Shaping a nanobody against the host attachment protein of Myxococcia

A hydrophobic leucine stood out among the mostly polar residues of this binding site, on a helix lying beside a beta strand. The target was the host attachment protein from Myxococcia, possibly just one domain of it, and the binder was a 118-residue nanobody.

Target sequence: MTQTWILVADGSHARLFQTVGNSQPWRLANKLDREHSREKTDRSDSREDRGEHDFARLIAGALETQRQAGNFERLVLVAPPVFLGQLRGELKAPLETCVVRSQSADYTHMSDAELVTHVDIS

Starting nanobody: EVQLVESGGGLVQPGRSLTLSCAASGFFNVISLEGWYRQAPGKQRELVAAIMDEAFGRADSVKGRFTISRDNAKNSIYLQMNSLRPEDTALYYCAATNSVKTWTLHYWGQGTQVTVSS

Folding the sequences together gives this model.
């Protein structure tokens, strides 16, 4: 049985789904939101970039946790171009080799049902 | 060697609060405490909350109820858990990475059990 995990994310929101092979339904395994520090609400572009970088690290850590537990062999990434690049920069060798597909798209506002029709996991 | 020690778990009634603590010892100046994960029986381990320099992340299921904080002087992170529900019952782990190396590597403690039941 081949387990596939699907990440749909941007710099502030992430959903991690699991499925077996290409089958439905997708099961939501984790839904994460990035929150700003309450003590540092500065809206500078540099601070926003660092916040998104930190979120990419958080997501990569969550994915690595699942990889080490043996919970998937295939990983599909869906994220806007810039964040996809940041995220892939945080994936280390065994985790990166699990990536079978990347889709450069901002689908974080789609419902779970809509995602199934827009994301190719084959 | 790095040692992560979780504490603060226990048996509590629904609606009550607990504070979990995680302290790192050993070569802690190369270890970054990142967050809390949990694993309920028959479930996969899931991220609950994480804290970084410029942001933090939190699972949707605990939003508004759980708060992560960090005390760098004590090399510790904390999880304040309010309005506990039976579905929060799980073994809670803190996680850390080796921030000095180019690898992302998770370190885990043994976990602290949280049981929410009448």
């Amino acid at each position: 049985m081949t387990q596939t995990w699907i990440l749909v994310a941007d710099g502030s929101h992430a959903r991690l789904f699991q499925t077996v092979g290409n089958s439905q339904p997708w099961r939501l395994a984790n839904k994460l939101d990035r929150e700003h520090s309450r003590e540092k609400t500065d809206r500078s572009d540099s601070r926003e970039d660092r916040g998104e970088h930190d979120f990419a690290r958080l997501i990569a850590g969550a994915l690595e946790t699942q990889r080490q537990a043996g919970n998937f062999e295939r990983l599909v990434l869906v994220a806007p171009p810039v964040f996809l690049g940041q995220l892939r920069g945080e994936l280390k060798a065994p985790l990166e080799t699990c990536v079978v597909r990347s889709q450069s798209a901002d689908y974080t506002h789609m419902s779970d049902a809509e995602l199934v029709t827009h994301v190719d996991i084959s | 060697e790095v040692q992560l020690v979780e504490s603060g778990g226990g048996l509590v009634q629904p609606g009550r609060s607990l504070t979990l603590s995680c302290a790192a010892s050993g070569f802690f100046n190369v270890i970054s405490l990142e967050g809390w994960y949990r694993q309920a029986p028959g479930k996969q381990r899931e991220l609950v909350a994480a804290i970084m320099d410029e942001a933090f992340g939190r699972a949707d299921s605990v939003k508004g109820r759980f708060t992560i904080s960090r005390d760098n002087a004590k090399n510790s992170i904390y999880l304040q858990m309010n309005s506990l529900r039976p579905e929060d019952t799980a073994l809670y782990y803190c996680a850390a990475t080796n921030s000095v190396k180019t690898w992302t590597l998770h370190y885990w403690g043994q976990g602290t059990q949280v049981t929410v039941s009448s």

Every structure and outcome here was computed, so each verdict rests on a prediction and not on an assay. Residues are numbered sequentially along each chain, without an antibody numbering scheme.

That leucine, target Leu58, was initially covered by binder Leu47, Ala50 and Met52. The nanobody's second binding loop, CDR2, and the framework just after it formed backbone hydrogen bonds with target Lys31, Asp33 and Glu35. Further along the helix, framework Tyr37 and Trp108 rested on target Thr65. At each step a script mutated the best design so far, called the incumbent.

Step 1, His106Val in CDR3, was predicted to boost binding and gave a new incumbent. The histidine had grazed target Gly61 and Thr65, and the valine made similarly light contact with target Thr65 and Gln68. Elsewhere, binder Tyr37 gained a hydrogen bond to target Thr65, while binder Thr104 eased off target Lys92. A compact nonpolar side chain may have let the framework settle against the helix.

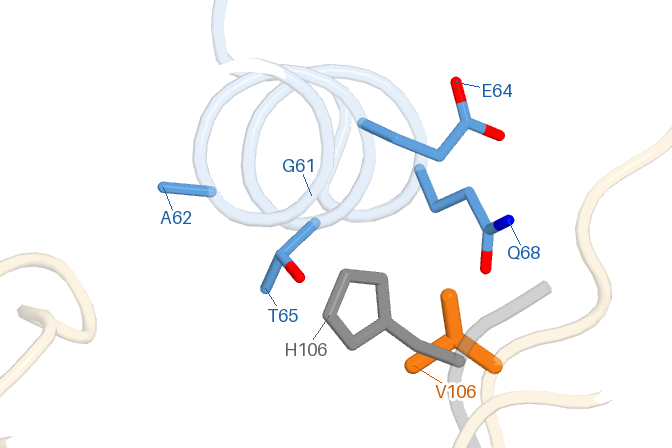
His106Val near target Gly61, Thr65 and Gln68, with the old side chain in gray, the new one in orange and target residues in blue. The close-ups each come from a single predicted structure, whose polar contacts are dashed; the text goes by what most predictions agree on, which may be fewer bonds.

Step 2, Thr102Asp in CDR3, left predicted binding about the same and was not kept. Threonine had skimmed target Lys92, Ala93 and Pro94, whereas aspartate only brushed Lys92. Opposite charges can attract, but no salt bridge appeared.

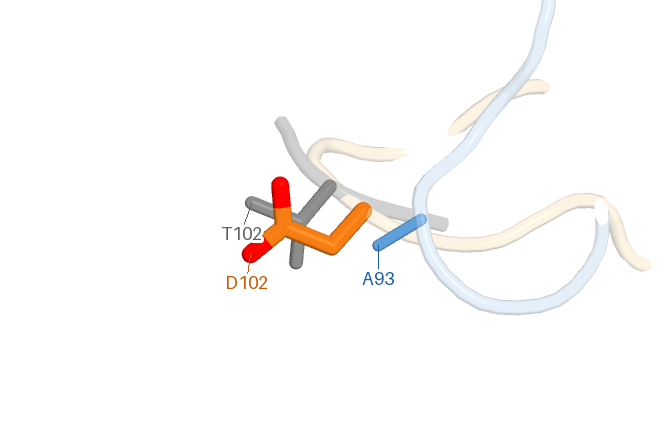
Thr102Asp beside target Ala93.

Step 3 combined Ala55Leu/Val100Ile/Thr104Pro and was predicted to diminish binding greatly. In CDR2, Ala55 had nestled against target Arg34 and Gly51. Both CDR3 residues had lightly touched target Lys92, with Thr104 also near target Glu64 and Gln68. The variant could not be placed reliably on the target. Leucine may have been too bulky, or proline may have distorted the loop, but their effects could not be separated.

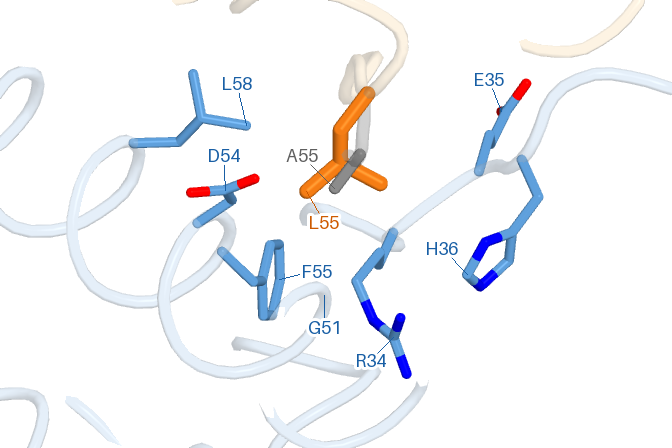
Ala55Leu among target Arg34, Gly51, Asp54 and Phe55.

In step 4, Val106Gln was predicted to diminish binding, so valine stayed. Its light contacts with target Thr65 and Gln68 gave way to an uncertain binding arrangement. With both histidine and glutamine faring worse than valine, this CDR3 position seemed to prefer a small nonpolar group to a larger polar one.

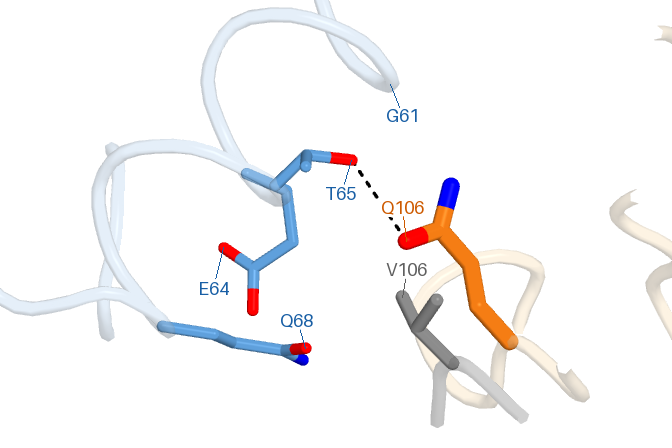
Val106Gln facing target Gly61, Glu64, Thr65 and Gln68.

Asp53Ser in CDR2, step 5, was also predicted to diminish binding and was dropped. Binder Asp53 had hydrogen-bonded to target Asp54 through its backbone, and the serine variant yielded no dependable complex. Serine has the same backbone groups, so the contact did not explain the loss.

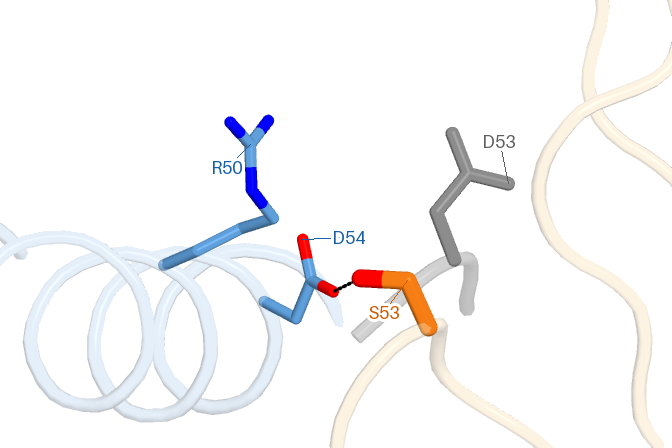
Asp53Ser near target Arg50 and Asp54.

Step 6 changed CDR2 with Met52Asn/Asp53Tyr/Gly57Asn/Arg58His, and predicted binding was sharply diminished. Binder Met52 had lain across target Asp54, Arg57 and Leu58, and binder Arg58 had formed a salt bridge with target Glu35. Binder Asp53 had supplied its backbone bond, while Gly57 had just reached target Asp33 and Leu58. No trustworthy placement emerged, and the incumbent stood. Losing methionine's nonpolar cover over the helix was one of several possible causes.

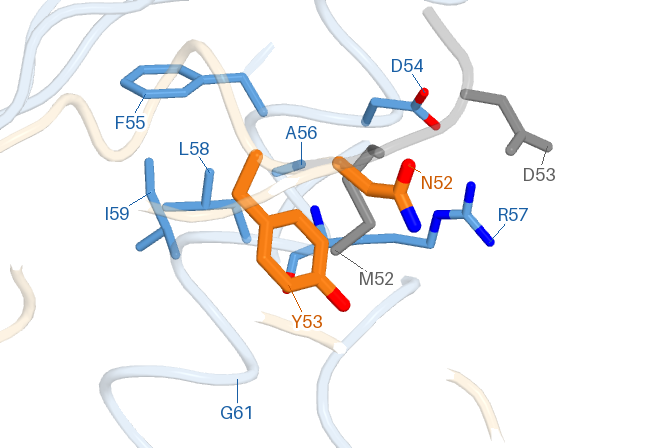
Met52Asn and Asp53Tyr, laid onto the earlier design's pose, with target Asp54, Arg57 and Leu58.

Step 7 made Gly57Leu in CDR2, which was predicted to boost binding and was carried forward. Glycine, lacking a side chain, had hardly engaged target Asp33 and Leu58. Leucine reached into the hydrophobic patch of target Leu32, Phe55 and Leu58, where strand met helix. Binder Ala50 lost its packing on target Leu58, while binder Thr104 and Val106 settled onto target Glu64 and Thr65, respectively. Burying nonpolar surface in the patch was the likeliest source of the gain.

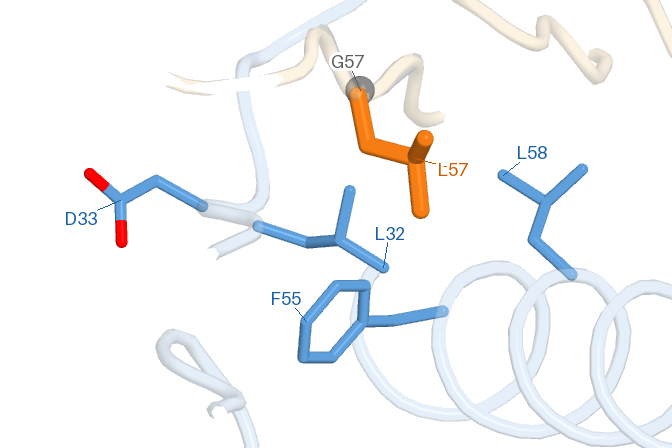
Gly57Leu with target Leu32, Asp33, Phe55 and Leu58.

For step 8, Asp53Trp, the prediction was greatly diminished binding, and aspartate remained. The incumbent had a backbone hydrogen bond from this position to target Asp54, but the variant had no reliable position on the target. Since little serine had also lost ground, bulk alone was not the explanation. Aspartate often stabilizes turns and may have helped shape CDR2.

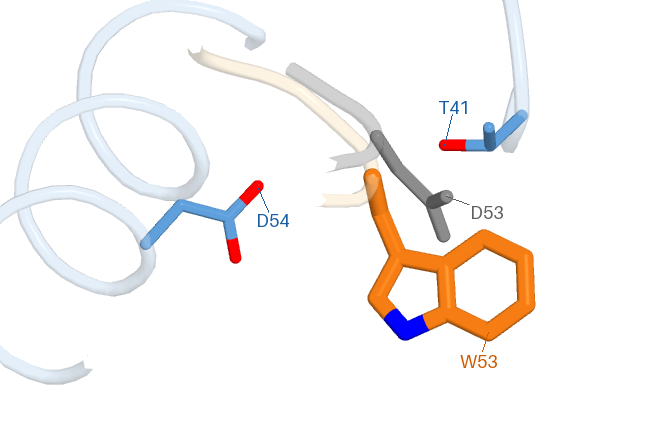
Asp53Trp near target Thr41 and Asp54.

Step 9, Ala55Thr/Phe56Lys/Thr104Gly, was predicted to boost binding greatly, and all three mutations entered the incumbent. Binder Ala55 had rested on target Arg34 and Gly51, with a backbone bond to target Ser37. Threonine kept the Arg34 contact and both packed against and hydrogen-bonded to target Asp54, a good match for a short side chain bearing a hydroxyl. Binder Lys56 retained phenylalanine's backbone pairing and packing with target Glu35 but gave up target His36 and Ser37. In CDR3, Thr104 had leaned on target Glu64 and made a backbone bond to target Gln68, which glycine merely grazed.

The neighbors shifted too. Binder Arg58 gained backbone pairing with target Asp33, and binder Ala50 returned to target Leu58. Binder Asp53 and Glu54 lost their backbone bonds to target Asp54, leaving Asp53 near that like charge, and Glu54 came off target Arg50. The threonine contact and fuller strand pairing were plausible contributors, though no mutation was tested alone.

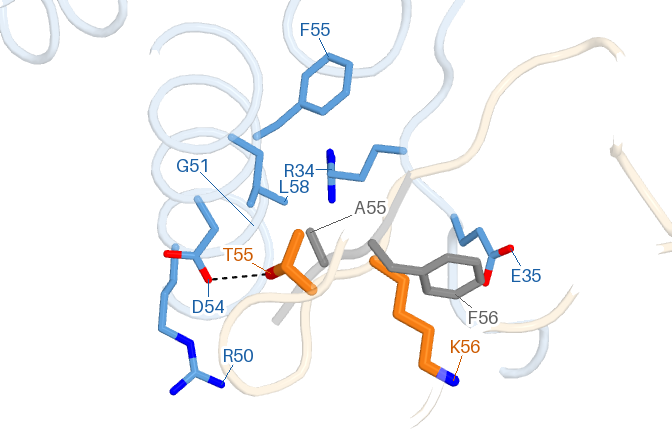
Ala55Thr and Phe56Lys with target Arg34, Glu35, Gly51 and Asp54.

With Leu33Val in CDR1, step 10, predicted binding hardly moved, and leucine was retained. Neither side chain made a lasting contact with the target, so this conservative trim had little apparent bearing on the interface.

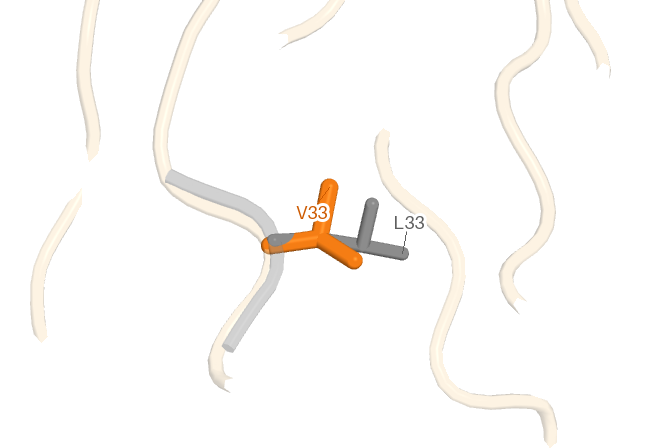
Leu33Val, with no target residue close enough to be drawn.

Step 11 introduced Met52Gln/Lys56Pro/Arg58Tyr/Ala59Tyr into CDR2 and was predicted to diminish binding severely. In the incumbent, Met52 covered the target helix, Lys56 and Arg58 paired with the backbone of target Glu35 and Asp33, and Arg58 formed salt bridges with both. Binder Ala59 lightly touched target Asn30, Lys31 and Leu32. The variant gave no credible complex and was discarded. Proline lacks the amide hydrogen used in strand pairing, and tyrosine might have crowded position 59, but neither could be singled out.

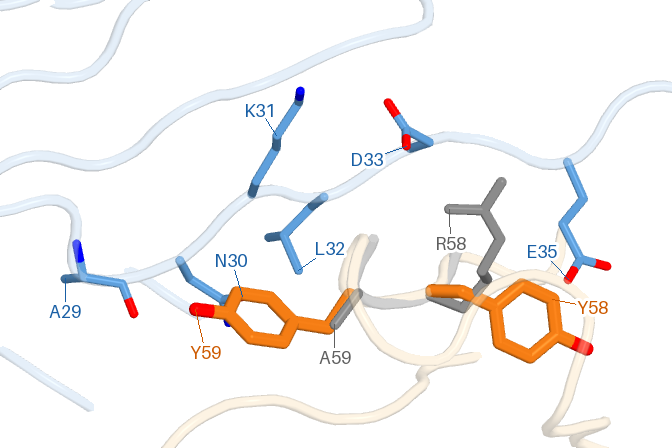
Arg58Tyr and Ala59Tyr, laid onto the earlier design's pose, along target Asn30, Lys31, Leu32, Asp33 and Glu35.

Met52His/Thr55Val/Arg58Tyr, step 12, was predicted to diminish binding and was set aside. Histidine touched the same helix residues as methionine. Valine packed against target Arg34, Gly51 and Asp54 but lost threonine's hydrogen bond to Asp54. Tyrosine preserved the backbone pairing with target Asp33 and packing on Glu35 while giving up arginine's salt bridges, and binder Lys63 took up a salt bridge with target Asp33. The missing hydroxyl at binder position 55 or the more polar ring at 52 could have been costly.

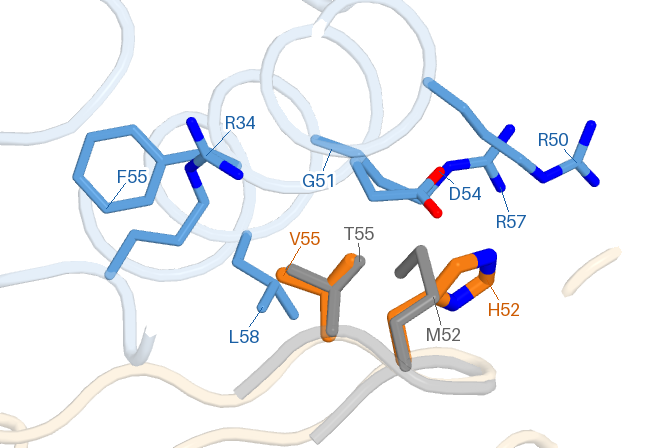
Thr55Val and Met52His with target Arg34, Gly51, Asp54, Arg57 and Leu58.

Step 13, Met52Leu/Arg58Tyr/Thr97Tyr/Thr102Glu, brought a predicted boost in binding and became the incumbent. Leucine kept a nonpolar cover over target Asp54, Arg57 and Leu58. Binder Tyr58 again held the backbone pairing without the salt bridges, and binder Lys63 again paired with target Asp33. In CDR3, Thr97 had made no steady contact, but the longer tyrosine reached target Gly61 and Glu64, where glycine left room for a ring against the helix. Binder Glu102, like threonine before it, only brushed target Lys92.

Binder Leu57 and Val106 also firmed up their contacts with target Leu32 and Thr65, respectively. The new surface covered by Tyr97 was an attractive explanation, but the credit belonged to the group. Arg58Tyr had now appeared in both losing and winning sets, suggesting that arginine's salt bridges were dispensable in suitable company.

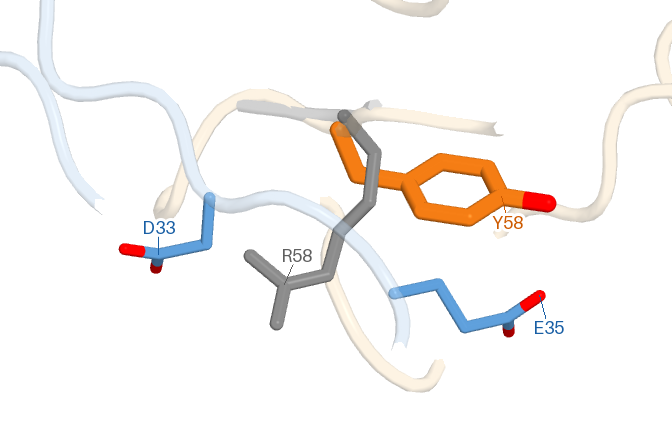
Arg58Tyr beside target Asp33 and Glu35.

In step 14, Ala59Val in CDR2 was predicted to diminish binding greatly, and alanine stayed. Where alanine had skimmed target Asn30, Lys31 and Leu32, valine pressed on Leu32. Binder Leu47 lost its backbone bond to target Asn30, and binder Glu34 and Ala50 lost their packing on target Leu58. Added contacts from binder Tyr37 to target Thr65 and binder Lys63 to target Asp33 did not compensate. The branched side chain may have acted as a wedge in a closely fitted region.

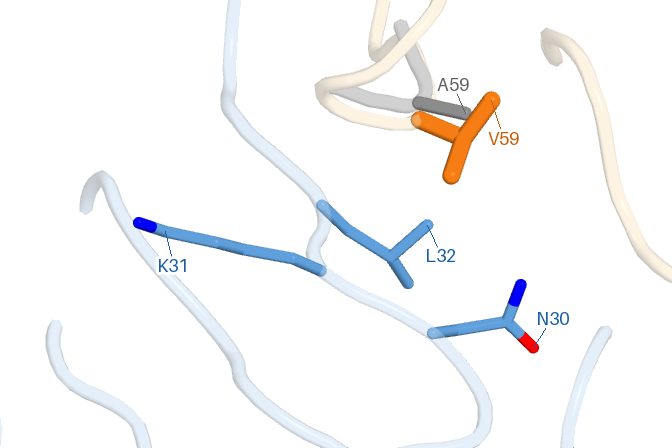
Ala59Val next to target Asn30, Lys31 and Leu32.

Step 15, Ile31Asp/Asp53Asn/Asn98Asp/Ser99Tyr, made no appreciable difference to predicted binding and was not adopted. Binder positions 31 in CDR1 and 98 in CDR3 had no steady target contact before or after. Binder Asn53 replaced a like-charge encounter with a hydrogen bond to target Asp54. Binder Ser99 had grazed target Arg57 and Lys92, whereas tyrosine packed against Arg57 and hydrogen-bonded with both. Binder Glu54 gained a salt bridge to target Arg47, but binder Glu34 and Ala50 slipped off target Leu58. The new polar contacts may have been offset by that lost packing.

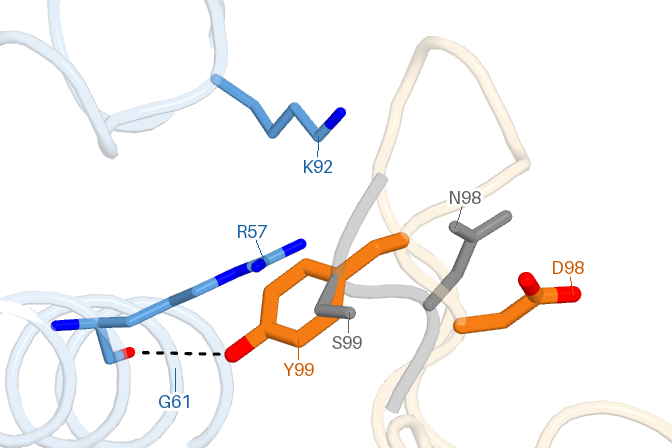
Ser99Tyr and Asn98Asp with target Arg57, Gly61 and Lys92.

Lys101Arg in CDR3, step 16, was predicted to be neutral, so the incumbent held. Both positive side chains made only glancing contact with target Lys92. Binder Tyr37 gained a hydrogen bond to target Thr65 without evident benefit.

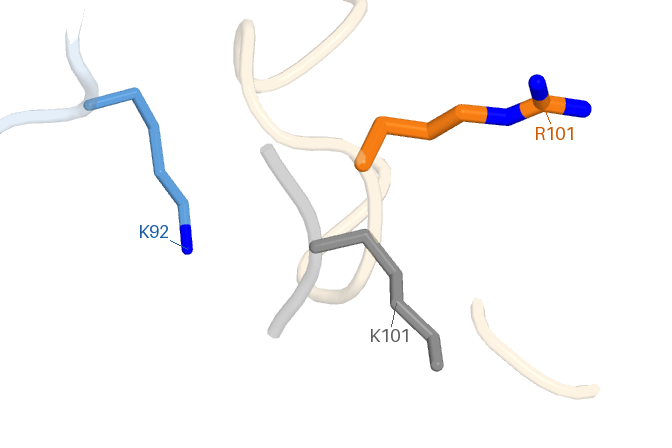
Lys101Arg near target Lys92.

Step 17, Leu105Asn in CDR3, left predicted binding essentially unchanged and was not retained. Either residue just reached target Gln68. Binder Trp103 gained packing on target Ala60, Gly61 and Glu64 while binder Leu57 drew away from target Leu32, perhaps an even trade.

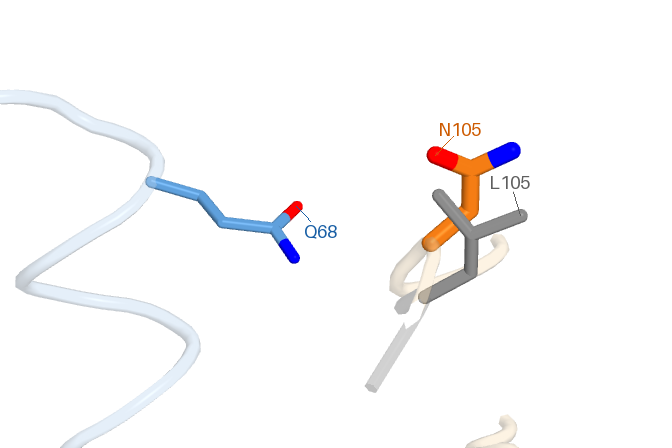
Leu105Asn near target Gln68.

The best design overall was the incumbent from step 13, predicted to bind far better than the start. It carried Met52Leu/Ala55Thr/Phe56Lys/Gly57Leu/Arg58Tyr/Thr97Tyr/Thr102Glu/Thr104Gly/His106Val.

Final nanobody: EVQLVESGGGLVQPGRSLTLSCAASGFFNVISLEGWYRQAPGKQRELVAAILDETKLYADSVKGRFTISRDNAKNSIYLQMNSLRPEDTALYYCAAYNSVKEWGLVYWGQGTQVTVSS

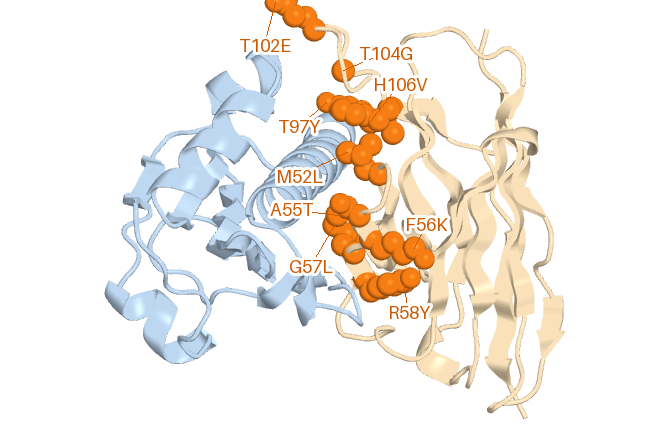
The whole final complex, with the target in pale blue, the binder in pale orange and side chains that differ from the start as orange spheres.

The predictions favored a binder that paired with the target's strand while covering the neighboring helix. Binder positions 56, 58 and 60 supplied backbone bonds to target Glu35, Asp33 and Lys31, and the first two accepted different side chains. Leucine at binder position 57, against target Leu32, Phe55 and Leu58, and compact valine at 106, by target Thr65, were each supported by a single mutation. Support came only from combinations for a nonpolar residue at binder position 52, a small hydrogen-bonding threonine at 55 facing target Asp54, and tyrosine at 97 over target Gly61. Framework Tyr37, Leu47 and Trp108 completed the surface but were never varied.

The predictions argued against enlarging binder Ala59, placing larger polar residues at 106, or exchanging Asp53 for serine or tryptophan, although the similarly shaped asparagine was tolerated in a group. Prolines at binder positions 56 and 104 appeared only in losing combinations and deserved caution, while changes near target Lys92 showed no benefit of their own. The favored binder kept its backbone close to the strand and put nonpolar side chains around target Leu58.